Side-chain changes in a minibinder against a phage phosphohydrolase

A protein surface that mixes nonpolar and charged side chains poses two problems at once: a binder must cover the greasy parts closely, and it must do so without stranding a charge away from water. The mostly helical site considered here, on a phosphohydrolase from an unclassified Caudoviricetes phage, was such a surface. All structures and binding effects below were predicted by computer, and none was measured in a laboratory.

Target sequence: MIDPKLITWVPEDWGEGKKYQPSQQAALCFRLALEIHAGEKYGNAPFSYHVRDVGEAVFSMVEKALPRDASFFLKALGYIHDAVEHHWECQTYLREMGVHPDLIDYANILGGKPYEGQMVMLKRRPVTRIVKVADSSRNLNASIETGEFGRIKKYSSNIEILTSGFRNKIEFLTEEL

Starting binder sequence: MIKLSEKVIKILEKTVEQNKKLIKKLLDAGDESSDPELKRALKFIGWEIAFDNIMIVMLLEEQ

Backbone model:
């Protein structure tokens, strides 16, 4: 069952003229993620490169398909998607620094140690599904560049689960058109 | 890789733009609704269309 409080497209207080300004929130989430992940590594690089890579990948993936405010909401989430997973205590800090509470709630859902069925559970929530497709795609690309076969298999499987059903719909439609 | 005809590509490009407008209308209607069940349904449908629209754009970019 989908929790309706977790399926908000964009919070009612989000947007131009609203309490939470989209591009400012995305920039804030980026800067705070850099602080939260300070000193961490992603392979041989600072974790900040992964943070930037995922947030920008989310935005690039969605900006042509979604209204701008929704695209910035997802971009902001992309920047902080690992923050709670790596530093569970940061939720209060994010709120005190002015991050929208729904972004923190989604980051919490995206966070946590891996568990069986996690991708299926994330797939049931469109927001986490979208962000996790982008995240998995960037991790897959990085794994291919390093030749880490186990990680390649993992992220390929994640993407297959998260996108399952869509390609069948397109194939069916193109057969009829 | 799915190969699309030029006719299908043009239809999907128009559909993507129409879907962006529909997504906004659904979310705005949800925000204006005082009925919690209607609000949930409108928001959920908007997000589901958003995901499909993202996938269509990705498919178009593969062509």
């Amino acid at each position: 069952m989908i929790d309706p409080k977790l399926i908000t497209w964009v919070p009612e207080d989000w947007g131009e003229g609203k309490k939470y300004q989209p591009s400012q929130q995305a920039a804030l989430c980026f800067r705070l993620a850099l602080e939260i992940h300070a000193g961490e590594k992603y392979g041989n690089a600072p974790f900040s490169y992964h943070v930037r890579d995922v947030g920008e990948a989310v935005f690039s993936m969605v900006e042509k398909a979604l209204p701008r405010d929704a695209s910035f909401f997802l971009k902001a989430l992309g920047y902080i998607h690992d923050a709670v997973e790596h530093h569970w205590e940061c939720q209060t800090y994010l709120r005190e620094m002015g991050v929208h509470p729904d972004l923190i709630d989604y980051a919490n859902i995206l966070g946590g140690k891996p568990y069986e069925g996690q991708m299926v559970m994330l797939k049931r929530r469109p927001v986490t599904r979208i962000v996790k497709v982008a995240d998995s795609s960037r991790n897959l690309n990085a794994s291919i560049e390093t030749g880490e076969f186990g990680r390649i298999k993992k992220y390929s499987s994640n993407i297959e689960i998260l996108t399952s059903g869509f390609r069948n719909k397109i194939e069916f439609l193109t057969e009829e058109l | 890789m799915i190969k699309l005809s030029e006719k299908v590509i043009k239809i999907l490009e128009k559909t993507v733009e129409q879907n962006k407008k529909l997504i906004k209308k659904l979310l705005d209607a949800g925000d204006e609704s005082s009925d919690p069940e209607l609000k949930r349904a409108l928001k959920f449908i908007g997000w589901e269309i958003a995901f499909d629209n993202i996938m269509i754009v990705m498919l178009l970019e593969e062509q």

The starting binder, 63 residues long with two helices, could not be placed reliably on the target. It served as the first running best. Each design changed the running best of the time and was compared with it.

The first design put arginine in place of Trp47 and glutamate in place of Met55, both in the binder's second helix, and was expected to hurt binding. Two nonpolar side chains became charged, but neither binder had a reliable placement, so no contacts explained the result.

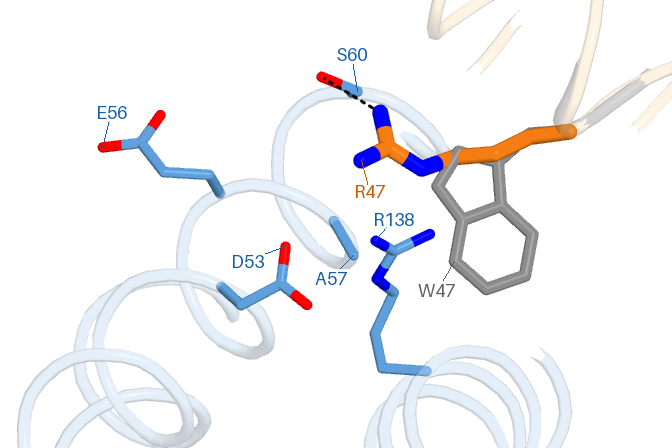
Arginine in place of Trp47 near target Asp53, Glu56 and Arg138, with the old binder overlaid on the new pose; in close-ups the old side chain is gray, the new one orange and target residues blue. These views use one predicted model apiece and draw its polar contacts as dashes; only those that persist from model to model count as bonds in the text.

Proline in place of Met55 was expected to hurt. The binding position remained uncertain. Proline lacks the backbone NH that a helix uses for hydrogen bonding, so it may have disturbed the second helix.

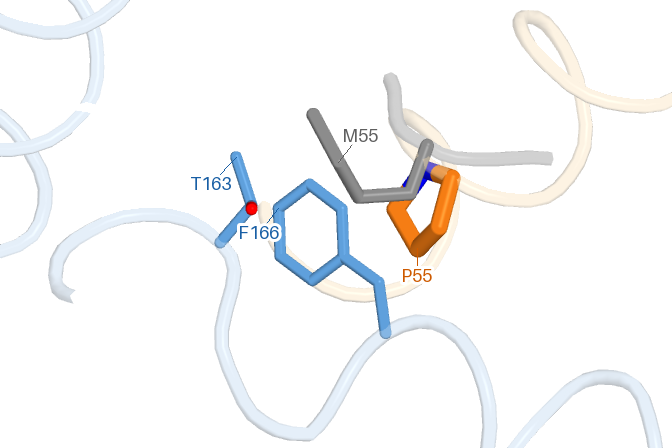
Proline in place of Met55, with target Thr163 and Phe166.

Alanine in place of Asp52, together with tryptophan in place of Ile54, was expected to hurt. The pair removed a charge and added bulk to the second helix, but no dependable interface emerged to show which mattered.

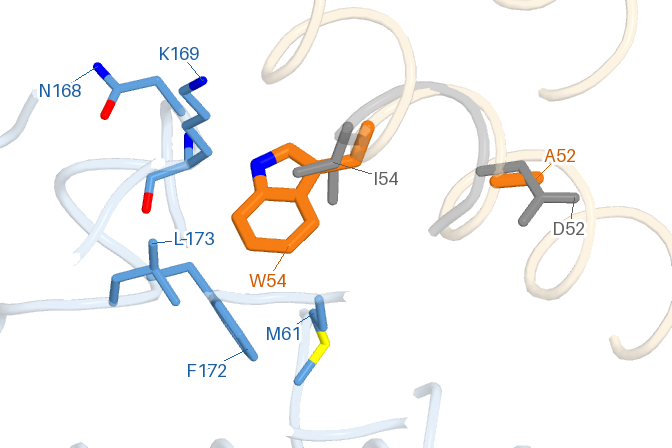
Alanine in place of Asp52 and tryptophan in place of Ile54, old binder overlaid, with target Met61, Lys169 and Phe172.

With lysine in place of Trp47, the change was expected to hurt. A flexible, positive chain replaced a broad aromatic ring, and the model again offered no trustworthy contacts.

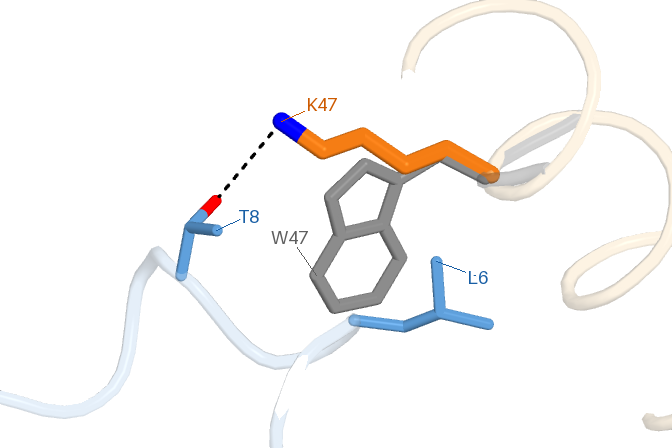
Lysine in place of Trp47, old binder overlaid, with target Leu6 and Thr8.

The next design combined valine in place of Ile2, in the binder's N-terminal loop, with arginine in place of Trp47, and was expected to hurt. Its placement was unresolved, and the two effects could not be separated.

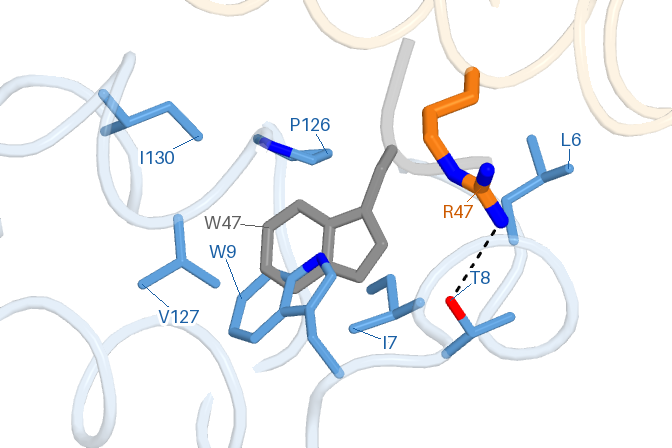
Arginine in place of Trp47, with target Trp9, Pro126, Val127 and Ile130.

Proline in place of Asp31, in the first helix, and tryptophan in place of Asn53, in the second, were together expected to hurt. Backbone strain or added bulk could have been responsible, but there was no firm model to consult.

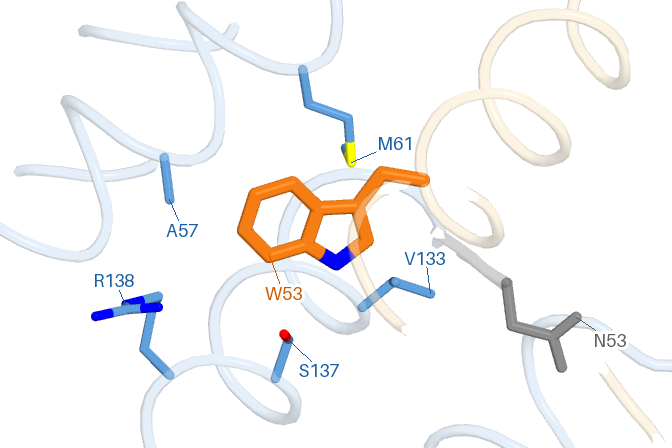
Tryptophan in place of Asn53, old binder overlaid, with target Met61, Val133 and Arg138.

Glutamine in place of Ile54 was expected to hurt. It made the second helix more polar, although without a settled position the loss could not be tied to any contact. The starting binder remained the running best.

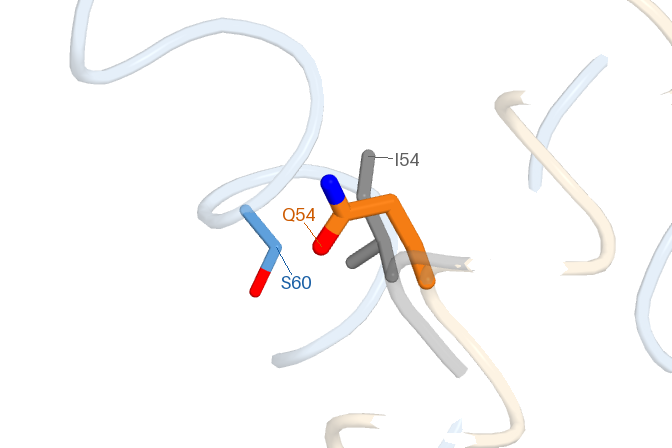
Glutamine in place of Ile54, old binder overlaid, with target Ser60.

Aspartate in place of Lys24, in the first helix, combined with phenylalanine in place of Met55, was expected to help greatly. The binder now took a well-defined position. Asp24 rested against target Pro67, despite the nearby negative charge of target Asp69, while Phe55 lay against target Phe166 and Lys169. This design alone could not show which change deserved the credit. Both were carried forward in the new running best.

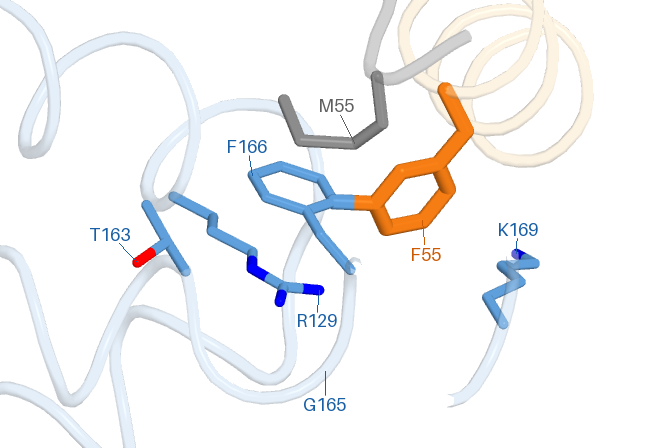
Phenylalanine in place of Met55, with target Arg129, Thr163, Phe166 and Lys169.

Arginine in place of Leu27, in the first helix, was expected to hurt badly. The leucine had only grazed target Ala70. The arginine formed a salt bridge with target Asp69, hydrogen-bonded to the backbone of target Pro11 and Trp14, and touched Trp9 and Val10, but also approached the target's positive Lys18. The binder shifted, and its Lys20 lost contact with target Lys64 and Pro67. The new polar contacts apparently did not compensate for the displacement.

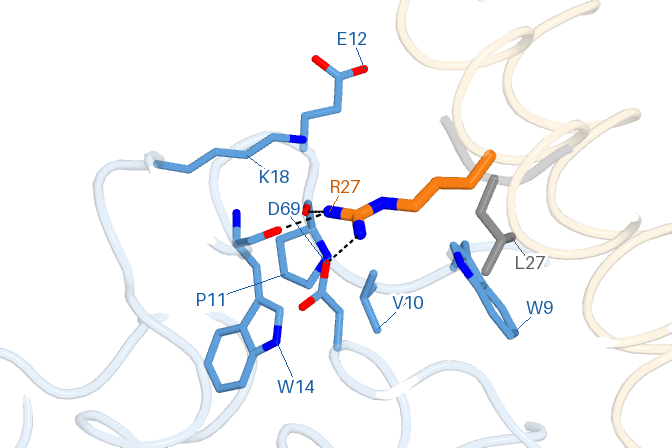
Arginine in place of Leu27, old binder overlaid, with target Trp9, Pro11, Trp14, Lys18 and Asp69.

Arginine in place of Glu48, in the second helix, was expected to hurt severely. The glutamate had leaned on target Pro126, and with arginine the binder lost its defined position. That nonpolar contact did not explain why reversing the charge mattered so much.

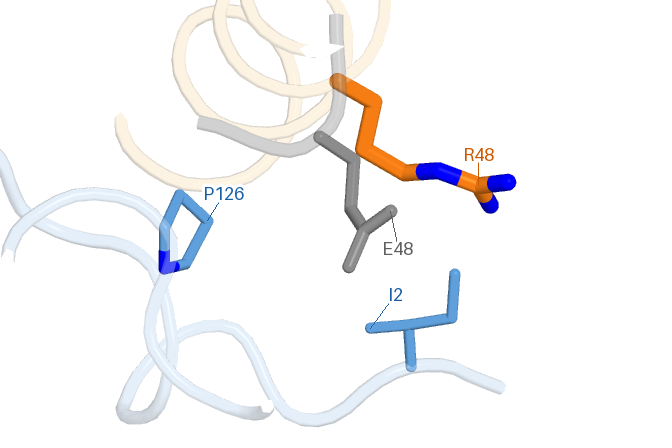
Arginine in place of Glu48, with target Ile2 and Pro126.

Arginine in place of Trp47, now on its own, was expected to hurt greatly. The tryptophan had covered a nonpolar patch formed by target Ala70, Phe73, Leu74 and Val127, and the variant could not be placed reliably. A charged group was probably a poor substitute for a ring on so greasy a surface.

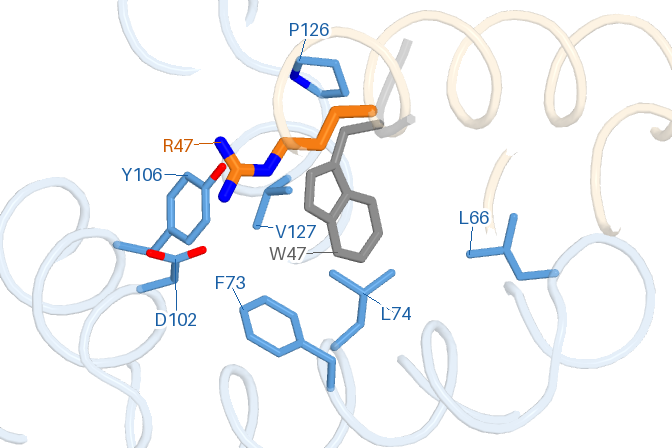
Arginine in place of Trp47, overlaid on the earlier pose, with target Phe73, Leu74 and Val127.

Together, valine in place of Leu27 and glutamate in place of Asp28 were expected to hurt badly. Beside the light contact made by Leu27, Asp28 had formed a salt bridge with target Lys18 while lying near target Asp69. Both changes preserved chemical character, yet the placement became uncertain, for reasons the contacts did not reveal.

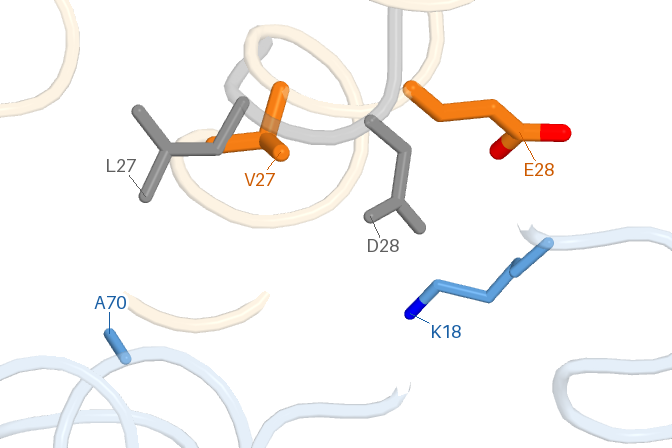
Valine in place of Leu27 and glutamate in place of Asp28, overlaid on the earlier pose, with target Lys18 and Ala70.

Methionine in place of Trp47 was expected to hurt substantially, and it left no dependable interface. Since methionine is also nonpolar, the result suggested that the patch around target Phe73 needed the ring's breadth and rigidity as well as its hydrophobicity.

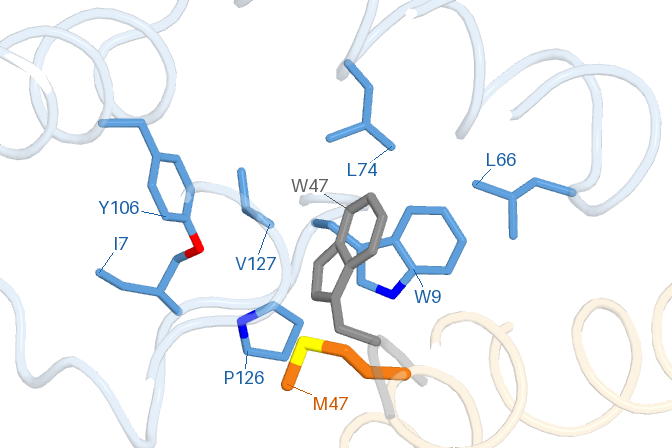
Methionine in place of Trp47, with target Leu66, Leu74, Pro126 and Val127.

Tyrosine in place of Lys20, in the first helix, was expected to hurt greatly. The lysine had run along target Ala65, Leu66 and Pro67 and hydrogen-bonded to the backbone of target Lys64. The variant had no clear position, perhaps because a stiff ring could not follow the same path.

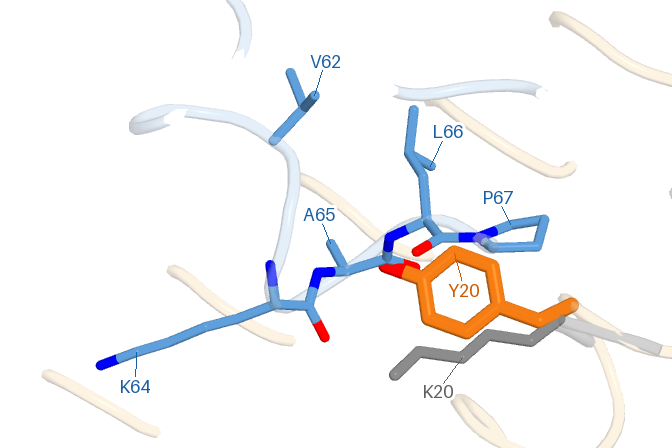
Tyrosine in place of Lys20, overlaid on the earlier pose, with target Lys64, Ala65, Leu66 and Pro67.

With leucine in place of Phe51, in the second helix, the change was expected to hurt severely. The phenylalanine had reached target Pro126, Arg129, Ile130 and Phe166, whereas leucine kept only Ile130. The binder shifted, gaining some contacts but losing others through its Ile2 and Lys20. The smaller side chain seemingly could not span this part of the site.

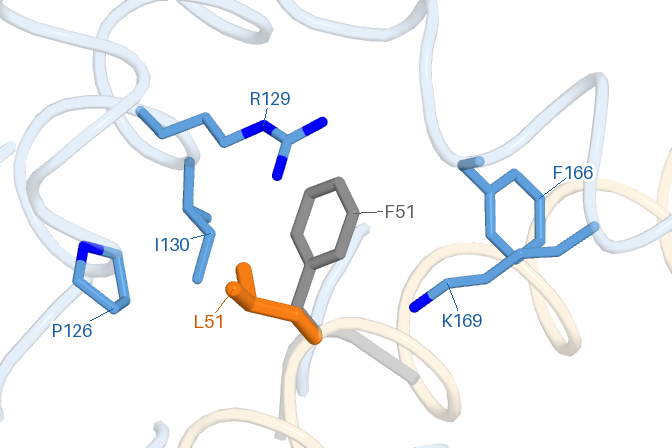
Leucine in place of Phe51, with target Pro126, Arg129, Ile130 and Phe166.

Tyrosine in place of Lys20, paired with tryptophan in place of Leu27, was expected to hurt badly. Rings replaced the side chains that had met target Pro67 and Ala70, and no reliable placement remained. The tyrosine alone had done much the same, so the tryptophan's own effect was unknown.

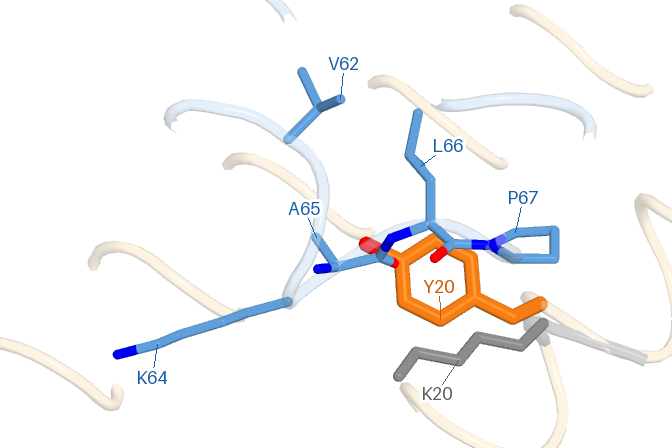
Tyrosine in place of Lys20, overlaid on the earlier pose, with target Val62, Lys64 and Pro67.

Leucine in place of Phe55 was expected to hurt greatly. It still touched target Phe166, but exchanged target Lys169 for Thr163, and the binder sat in a different orientation. Its shorter, branched shape may have fitted this surface poorly.

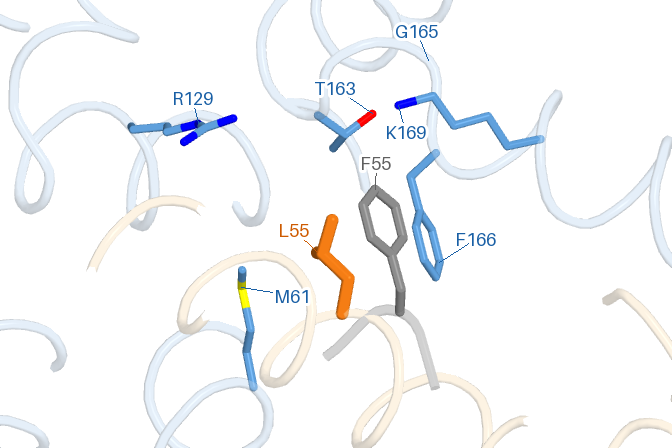
Leucine in place of Phe55, with target Thr163, Phe166 and Lys169.

Glutamine in place of Asp28 and glycine in place of Trp47 were jointly expected to hurt severely. The salt bridge to target Lys18 disappeared, and glycine only brushed target Trp9 and Pro126 as the binder shifted. Losing the ring was a plausible cause, given the other results at position 47, but neither change was isolated.

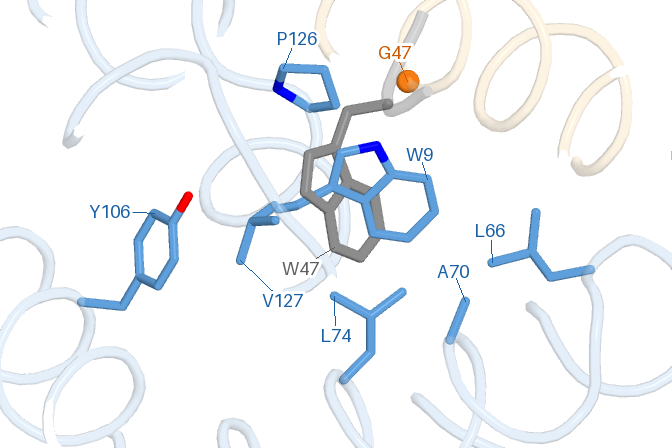
Glycine in place of Trp47, with target Trp9, Ala70, Leu74, Pro126 and Val127.

Methionine in place of Phe55 was expected to help. It kept the contact with target Phe166 and gave up that with Lys169. The binder shifted, bringing its Phe44 onto target Pro126 and its Ile56 onto target Phe166, while its Lys20 lost the backbone hydrogen bond. A long, unbranched side chain may have let the helix settle better than either phenylalanine or leucine did. The change was kept.

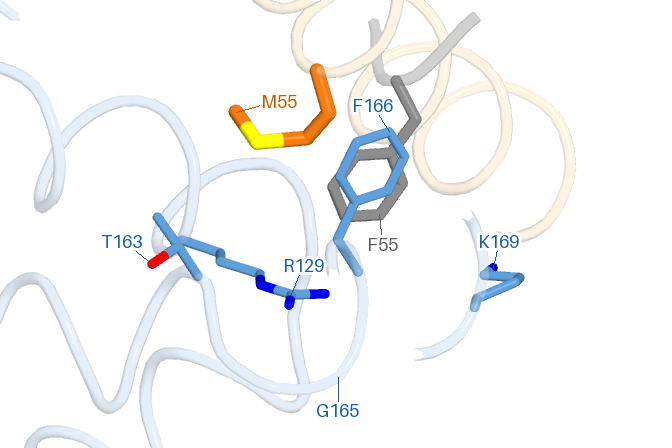
Methionine in place of Phe55, with target Arg129, Thr163, Phe166 and Lys169.

This design was the best overall, with a confidently modelled interface and a large predicted advantage over the start. Because Met55 had been restored, it differed from the start only by aspartate in place of Lys24. That change therefore accounted for the net gain, although its contact with target Pro67 did not explain why.

Final binder sequence: MIKLSEKVIKILEKTVEQNKKLIDKLLDAGDESSDPELKRALKFIGWEIAFDNIMIVMLLEEQ

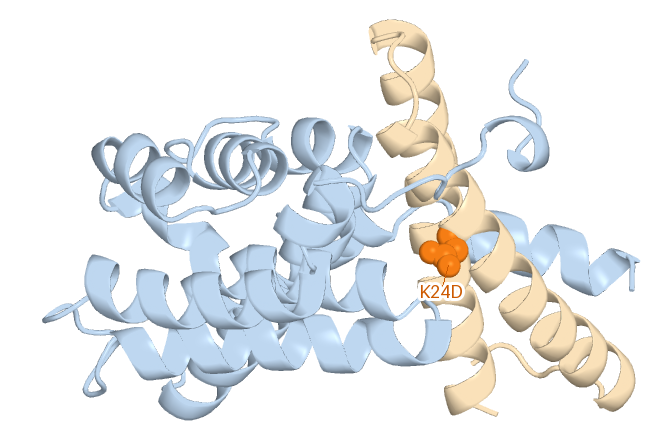
The final complex, with the target pale blue, the binder pale orange and the side chain that differs from the start as orange spheres.

For this target, the predictions favored a largely nonpolar second helix with two broad rings: binder Trp47 over the patch around target Phe73, Leu74 and Val127, and binder Phe51 against target Arg129 and Ile130. Binder position 55 did best with flexible methionine beside target Phe166, and binder Ile54 lay against target Val62, Ala65, Leu66 and Ile130. In the first helix, the predictions favored aspartate over lysine at position 24 and lysine over tyrosine at position 20. Modelled salt bridges joined binder Lys43, Asp52, Glu61 and Glu62 to target Asp102, Lys169, Lys64 and Arg167, respectively, though none was tested alone. The changes to avoid, on these predictions, were a charged or smaller side chain at binder position 47, leucine at 51 or 55, proline at 55, and arginine at 27 or 48.